# Side-chain preferences of an antibody Fv against a nucleotidyltransferase

The starting design was an antibody Fv whose loops lay across a largely helical surface of the target, a nucleotidyltransferase.

Target sequence: MKRSFEDYLNDIMEAITAIEAFTMGMTKENFISDLKTVYATRKALEIIGEAAKKIPASFKNKHKEVPWKEIAGMRDVLVHEYFGVDLDVVWKTVQQDIPVLKSLFLRLLNNFKAE

Starting design: VH: EVQLVESGGGLVQPGGSLRLSCAASGFLFSYFFMNWVRQAPGKGLEWVGEILRILGKDTTHYAESVKGRFTISRDDSKNSLYLQMNSLKTEDTAVYYCARFPLYHSPYYTEDELMDPWGQGTTVTVSS VL: DIVMTQTPLSLSVTPGQPASISCKSSQSLYEYEGHTLLNWVLQKPGQSPQRLIYEISKRDSGVPDRFSGSGSGTDFTLKISRVEAEDVGVYYCMQLLGPPTFGQGTKLEIK

Heavy CDR-H2 covered the target around Pro67, Asp97 and Val100, while CDR-H3 reached target Glu20 and Pro99. The light chain sat mainly over target Leu106 to Lys113. Numbering is sequential along each chain and follows no antibody scheme. All structures and binding outcomes were computed, and none was measured.

## Mutant 1

Heavy p.Leu55Ser with p.Lys57Gly was predicted to be damaging relative to the start, the initial working design. Heavy Leu55 had nestled against target Glu70, Ile71, Met74 and Asp97, and heavy Lys57 had formed a salt bridge with Glu70. The mutant could not be placed reliably, but the smaller residues probably sacrificed hydrophobic packing and charge pairing.

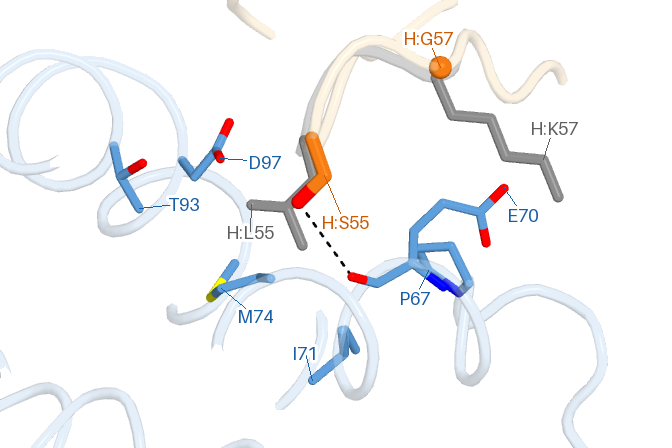
Heavy p.Leu55Ser and p.Lys57Gly, with old side chains gray, new ones orange and target residues, including Glu70, Met74 and Asp97, blue. Here and below, any dashes link polar atoms that lie close in one sampled model; the text counts only contacts that most of the models share.

## Mutant 2

Combining heavy p.Tyr104Leu and p.Tyr108Ile with light p.Gly98Glu was predicted to be damaging. Heavy Tyr104 and Tyr108 had hydrogen-bonded to target Glu20 and Thr23, respectively, and both had rested on Pro99. Light Gly98 had only grazed target Arg107. The new geometry was uncertain, although aliphatic side chains could not have replaced the tyrosine hydroxyls.

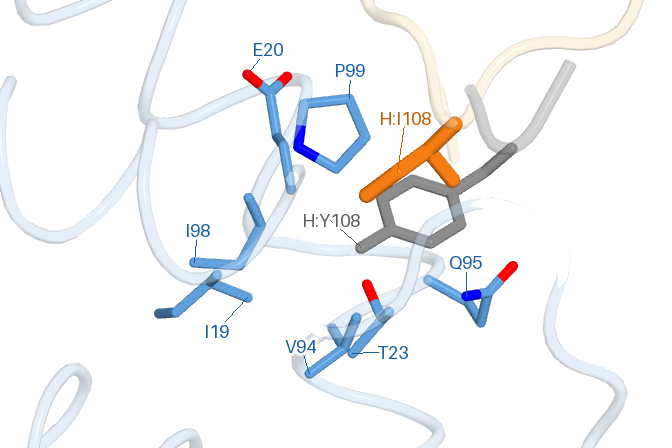
Heavy p.Tyr108Ile among target Glu20, Thr23, Val94 and Pro99.

## Mutant 3

Heavy p.Ser30Val and p.Glu50Ile, together with light p.Leu97Tyr, were predicted to be severely damaging. Heavy Ser30 had lacked a steady partner, whereas heavy Glu50 had formed a salt bridge with target Arg107 and light Leu97 had leaned on target Asn110. Losing the charge pair was a plausible cause, but no dependable structure emerged to support it.

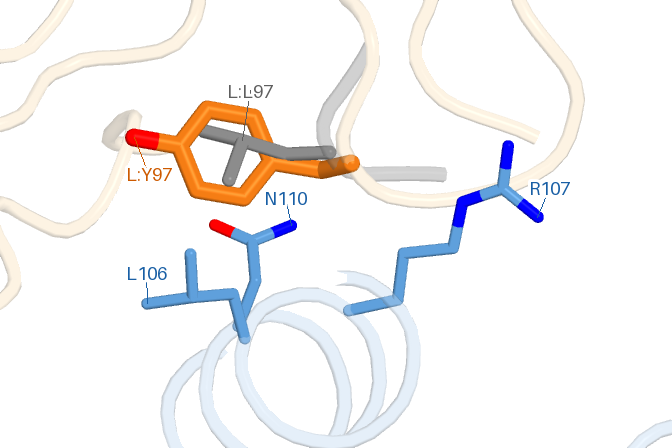
Light p.Leu97Tyr, superimposed on the working design's pose, near target Leu106, Arg107 and Asn110.

## Mutant 4

For heavy p.Leu103Ile with p.Tyr104Gln, the predicted effect was strongly damaging. Heavy Leu103 had touched target Ser103, and heavy Tyr104 had lain against target Pro99 and Lys102 while bonding to Glu20. Glutamine can form hydrogen bonds but lacks the ring's reach and flat surface. That explanation stayed tentative because the mutant's position was unresolved.

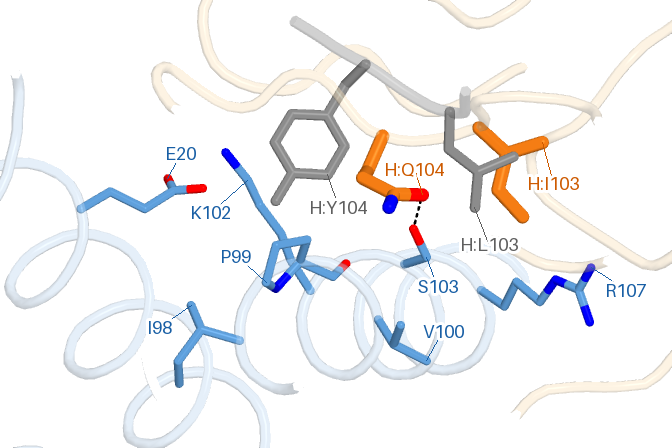
Heavy p.Leu103Ile and p.Tyr104Gln beside target Glu20, Pro99, Lys102 and Ser103.

## Mutant 5

A mutant carrying heavy p.Thr59Ser, heavy p.Tyr104Arg and light p.Tyr32Val was predicted to be highly damaging. Heavy Thr59 had met target Glu65, and light Tyr32 had covered target Met13 and Leu106 while hydrogen-bonding to Thr17. With heavy Tyr104 also replaced, both chains may have lost aromatic packing, though the new contacts could not be established.

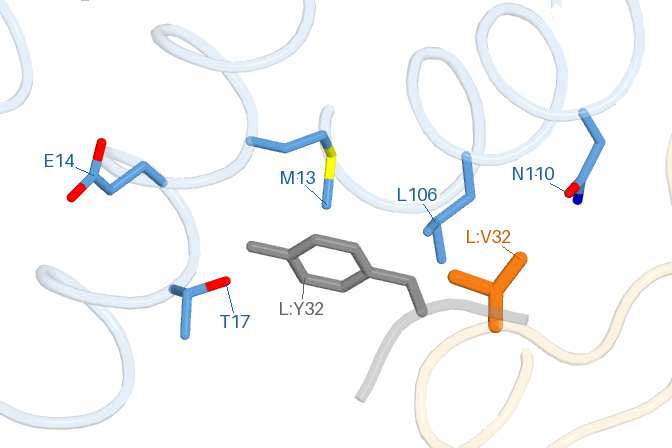
Light p.Tyr32Val near target Met13, Thr17 and Leu106.

## Mutant 6

Heavy p.Leu52Ile with light p.Tyr30Lys was predicted to be advantageous, and both entered the working design. Heavy Ile52 only brushed target Val100 and Leu104, where leucine had packed. Light Lys30 kept the backbone hydrogen bond to target Asn110 but gave up the tyrosine's packing along that helix.

Elsewhere, light Tyr32 lost its bond to target Thr17 and gained contact with Leu109, light Glu33 reached target Met13, and heavy Lys57 met target Pro67. Since the mutated residues themselves lost packing, the benefit may have come from these surrounding adjustments.

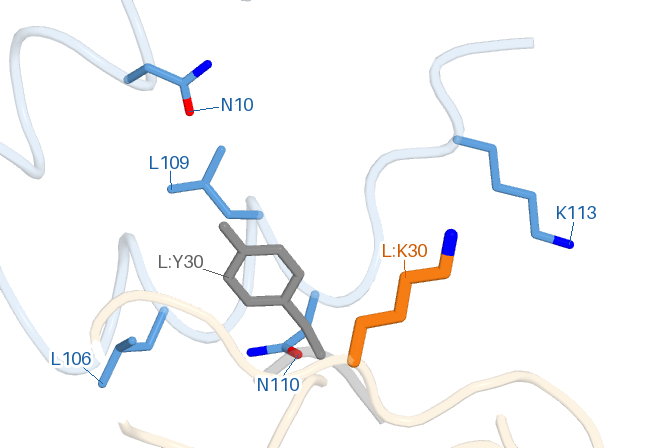
Light p.Tyr30Lys alongside target Leu106, Leu109, Asn110 and Lys113.

## Mutant 7

Adding heavy p.Tyr31Glu with light p.Gln27Tyr and p.His35Glu was predicted to be severely damaging. In the working design, heavy Tyr31 lay on target Gln96, light Gln27 hydrogen-bonded to target Asn111, and light His35 bonded to target Lys102 while touching Leu106. Any of these contacts might have suffered, and without a trustworthy structure the cause remained open.

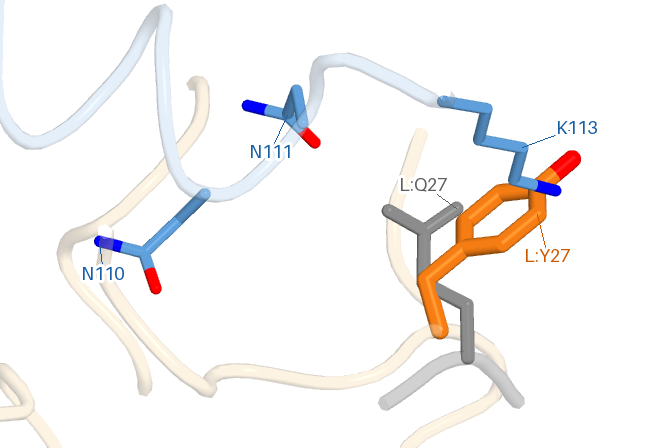
Light p.Gln27Tyr, overlaid on the working design's pose, near target Asn110, Asn111 and Lys113.

## Mutant 8

The pairing of heavy p.Tyr31Lys and light p.Leu97Gln was predicted to be advantageous and was carried forward. Heavy Lys31 merely skimmed target Gln96 and its neighbours. Light Gln97 preserved the packing on target Asn110 and the backbone hydrogen bond to Asn111. Heavy Tyr104 and Tyr108 lost some packing, and light Lys30 lost its backbone bond, so the contacts did not explain the gain.

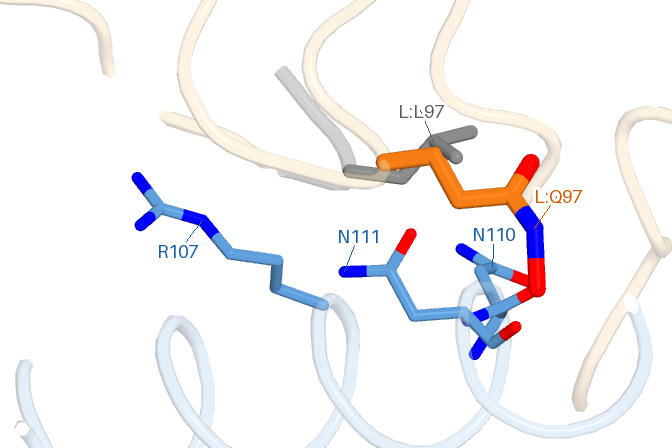
Light p.Leu97Gln beside target Arg107, Asn110 and Asn111.

## Mutant 9

Heavy p.Lys31Thr with light p.Gln97Asp was predicted to be strongly damaging. Heavy Thr31 settled on target Pro99, and light Asp97 retained the glutamine's contacts while adding a hydrogen bond to target Asn110. However, heavy Tyr109 left target Pro99, light His35 left target Leu106, and light Tyr32 lost a bond to target Asn10. Those losses, or the cost of shielding a carboxylate from water, may have outweighed the local gains.

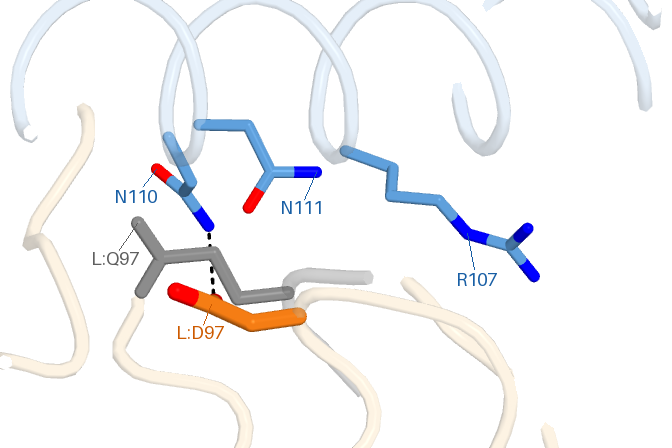
Light p.Gln97Asp with target Arg107, Asn110 and Asn111.

## Mutant 10

Together, heavy p.Ile54Glu and p.Leu103Ala were predicted to be damaging. Heavy Ala103 still touched target Ser103, and heavy Glu54 occupied the isoleucine's site against target Pro67, Val100, Leu101 and Leu104. This put a negative charge in largely nonpolar surroundings, close to target Asp97. Burial and repulsion probably cost more than new contacts elsewhere returned.

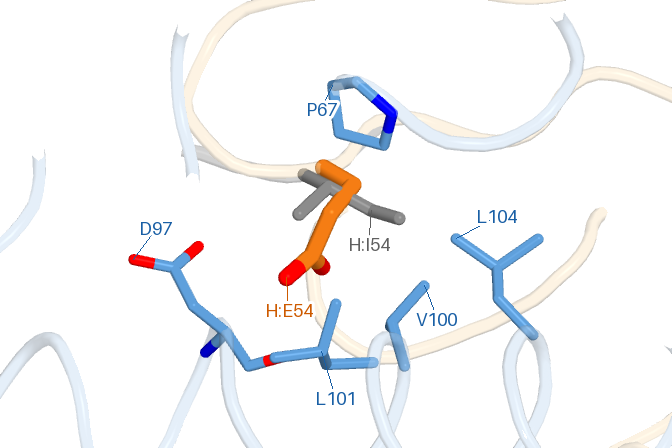
Heavy p.Ile54Glu among target Pro67, Asp97, Val100 and Leu101.

## Mutant 11

The prediction for heavy p.Lys31Thr with p.Tyr104Val was severely damaging. Heavy Val104 still reached target Lys102 and Leu106 but lost the tyrosine's hydrogen bond to Glu20 and its contact with Ser103. Heavy Thr31 again met target Pro99 as heavy Tyr109 withdrew. The missing bond was a likely contributor, although the threonine, shared with mutant 9, could also have been responsible.

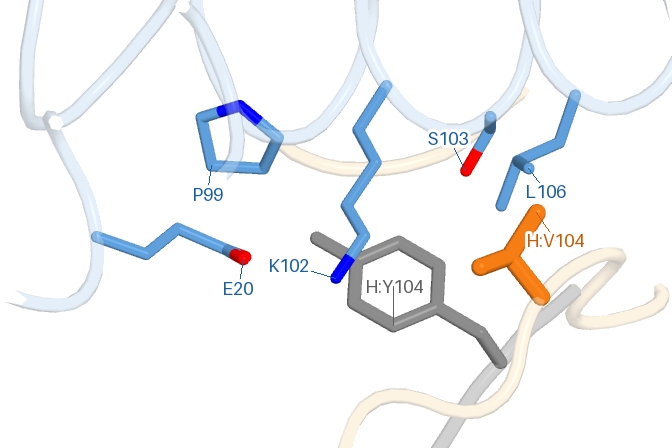
Heavy p.Tyr104Val near target Glu20, Lys102, Ser103 and Leu106.

## Mutant 12

Heavy p.Phe33Gly, p.Glu50Asp and p.Arg53Glu were jointly predicted to be highly damaging. Heavy Phe33 had spanned target Val100, Ser103, Leu104 and Arg107, heavy Glu50 had paired with Arg107, and heavy Arg53 had lightly touched target Asp97 and Val100. None of the replacements held a stable contact. Aspartate kept the charge without keeping the salt bridge, suggesting that reach, or support from the nearby ring, also mattered.

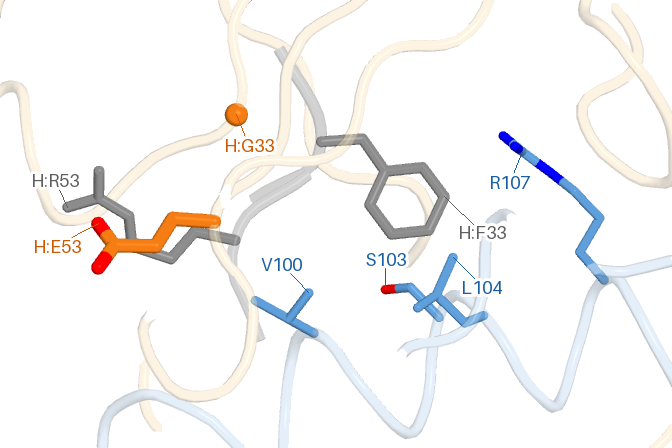
Heavy p.Phe33Gly and p.Arg53Glu with target Val100, Ser103, Leu104 and Arg107.

## Mutant 13

Introducing heavy p.Glu50Leu and p.Leu103Met was predicted to be strongly damaging. Leucine could not reproduce the salt bridge to target Arg107, and the structure was too uncertain to show whether methionine still met target Ser103. The result agreed with mutants 3 and 12 in pointing to heavy Glu50, though none changed it alone.

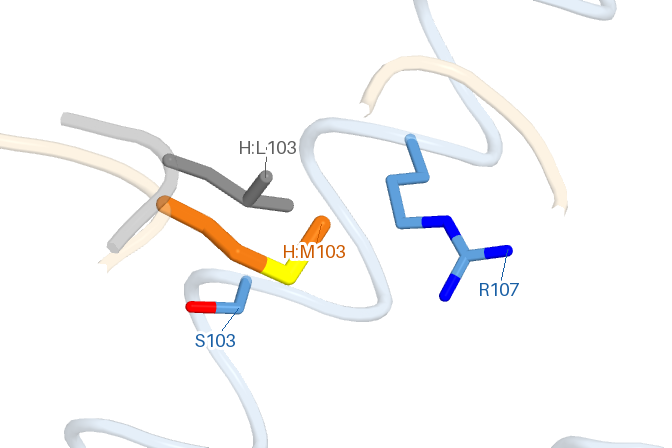
Heavy p.Leu103Met beside target Ser103 and Arg107.

## Mutant 14

In combination, heavy p.Ser30Val, p.Phe33Glu and p.Leu55His were predicted to be severely damaging. Heavy Ser30 had been peripheral, but heavy Phe33 had covered target Val100 and Leu104, and heavy Leu55 had covered target Ile71 and Met74. No convincing placement was found. Charged or polar side chains presumably suited these hydrophobic patches poorly.

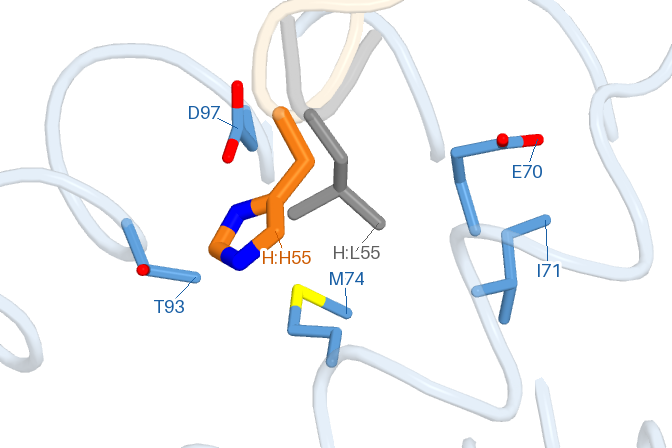
Heavy p.Leu55His among target Glu70, Ile71, Met74 and Asp97.

## Mutant 15

Heavy p.Leu28Thr and p.Ile54Asn, together with light p.Gln97Leu, were predicted to be advantageous, and all joined the working design. Heavy Asn54 kept the isoleucine's packing and added hydrogen bonds to the backbone and side chain of target Asp97. A neutral amide can donate to that carboxylate, which may explain the contrast with glutamate in mutant 10.

Heavy Thr28 and Lys31 closed onto target Gln96, heavy Ile52 packed against target Leu104, and heavy Lys57 bonded to the backbone of target Lys64, although heavy Tyr109 left target Pro99. Light position 97 reverted to leucine with unchanged contacts. No single mutation could be credited.

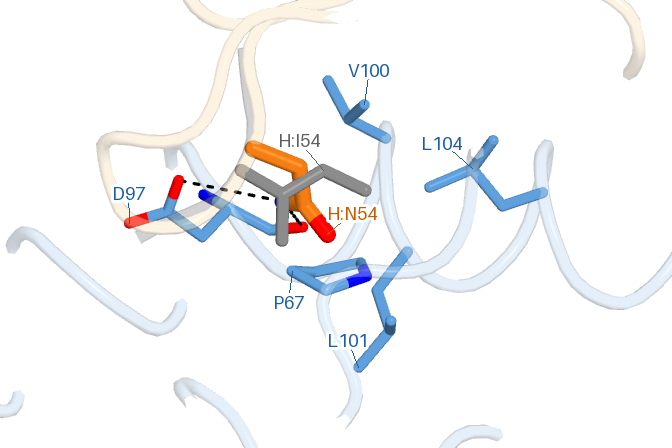
Heavy p.Ile54Asn among target Pro67, Asp97, Val100 and Leu104.

## Mutant 16

Heavy p.Phe33Leu with p.Leu55Thr was predicted to be highly damaging. Leucine offered less surface than phenylalanine to the target helix from Val100 to Arg107, and threonine probably fell short of target Ile71 and Met74. Both readings were inferences, since the mutant had no well-defined pose.

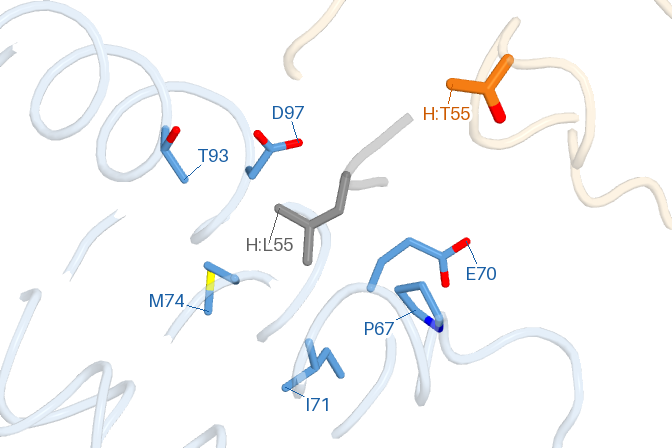
Heavy p.Leu55Thr, superimposed on the working design's pose, near target Ile71, Met74 and Asp97.

## The best design and what the target favored

Mutant 15 ranked highest and was predicted to be far better than the start, with a confidently modelled interface. It carried heavy p.Leu28Thr, p.Tyr31Lys, p.Leu52Ile and p.Ile54Asn, plus light p.Tyr30Lys.

Final design: VH: EVQLVESGGGLVQPGGSLRLSCAASGFTFSKFFMNWVRQAPGKGLEWVGEIIRNLGKDTTHYAESVKGRFTISRDDSKNSLYLQMNSLKTEDTAVYYCARFPLYHSPYYTEDELMDPWGQGTTVTVSS VL: DIVMTQTPLSLSVTPGQPASISCKSSQSLKEYEGHTLLNWVLQKPGQSPQRLIYEISKRDSGVPDRFSGSGSGTDFTLKISRVEAEDVGVYYCMQLLGPPTFGQGTKLEIK

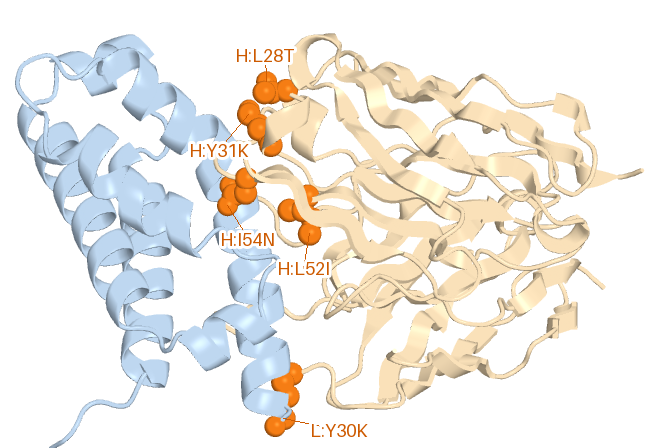
The final complex, with the target pale blue, the binder pale orange and side chains that differ from the start as orange spheres.

Because mutations always came in groups, preferences at single positions remained inferences. The predictions favored substantial hydrophobic side chains at heavy Phe33, over target Val100 and Leu104, and heavy Leu55, against target Ile71 and Met74. They also favored a full-length glutamate at heavy 50 for target Arg107, and a neutral hydrogen-bond donor at heavy 54 for target Asp97. Tyrosines at heavy 104 and 108 combined packing with bonds to target Glu20 and Thr23, while light Tyr32 covered target Met13.

Heavy 31 and light 30 accepted lysine, and light 97 accepted leucine or glutamine. The predictions weighed against shrinking the hydrophobic anchors or making them polar, replacing those tyrosines, breaking the salt bridge to target Arg107, and placing a negative charge beside target Asp97.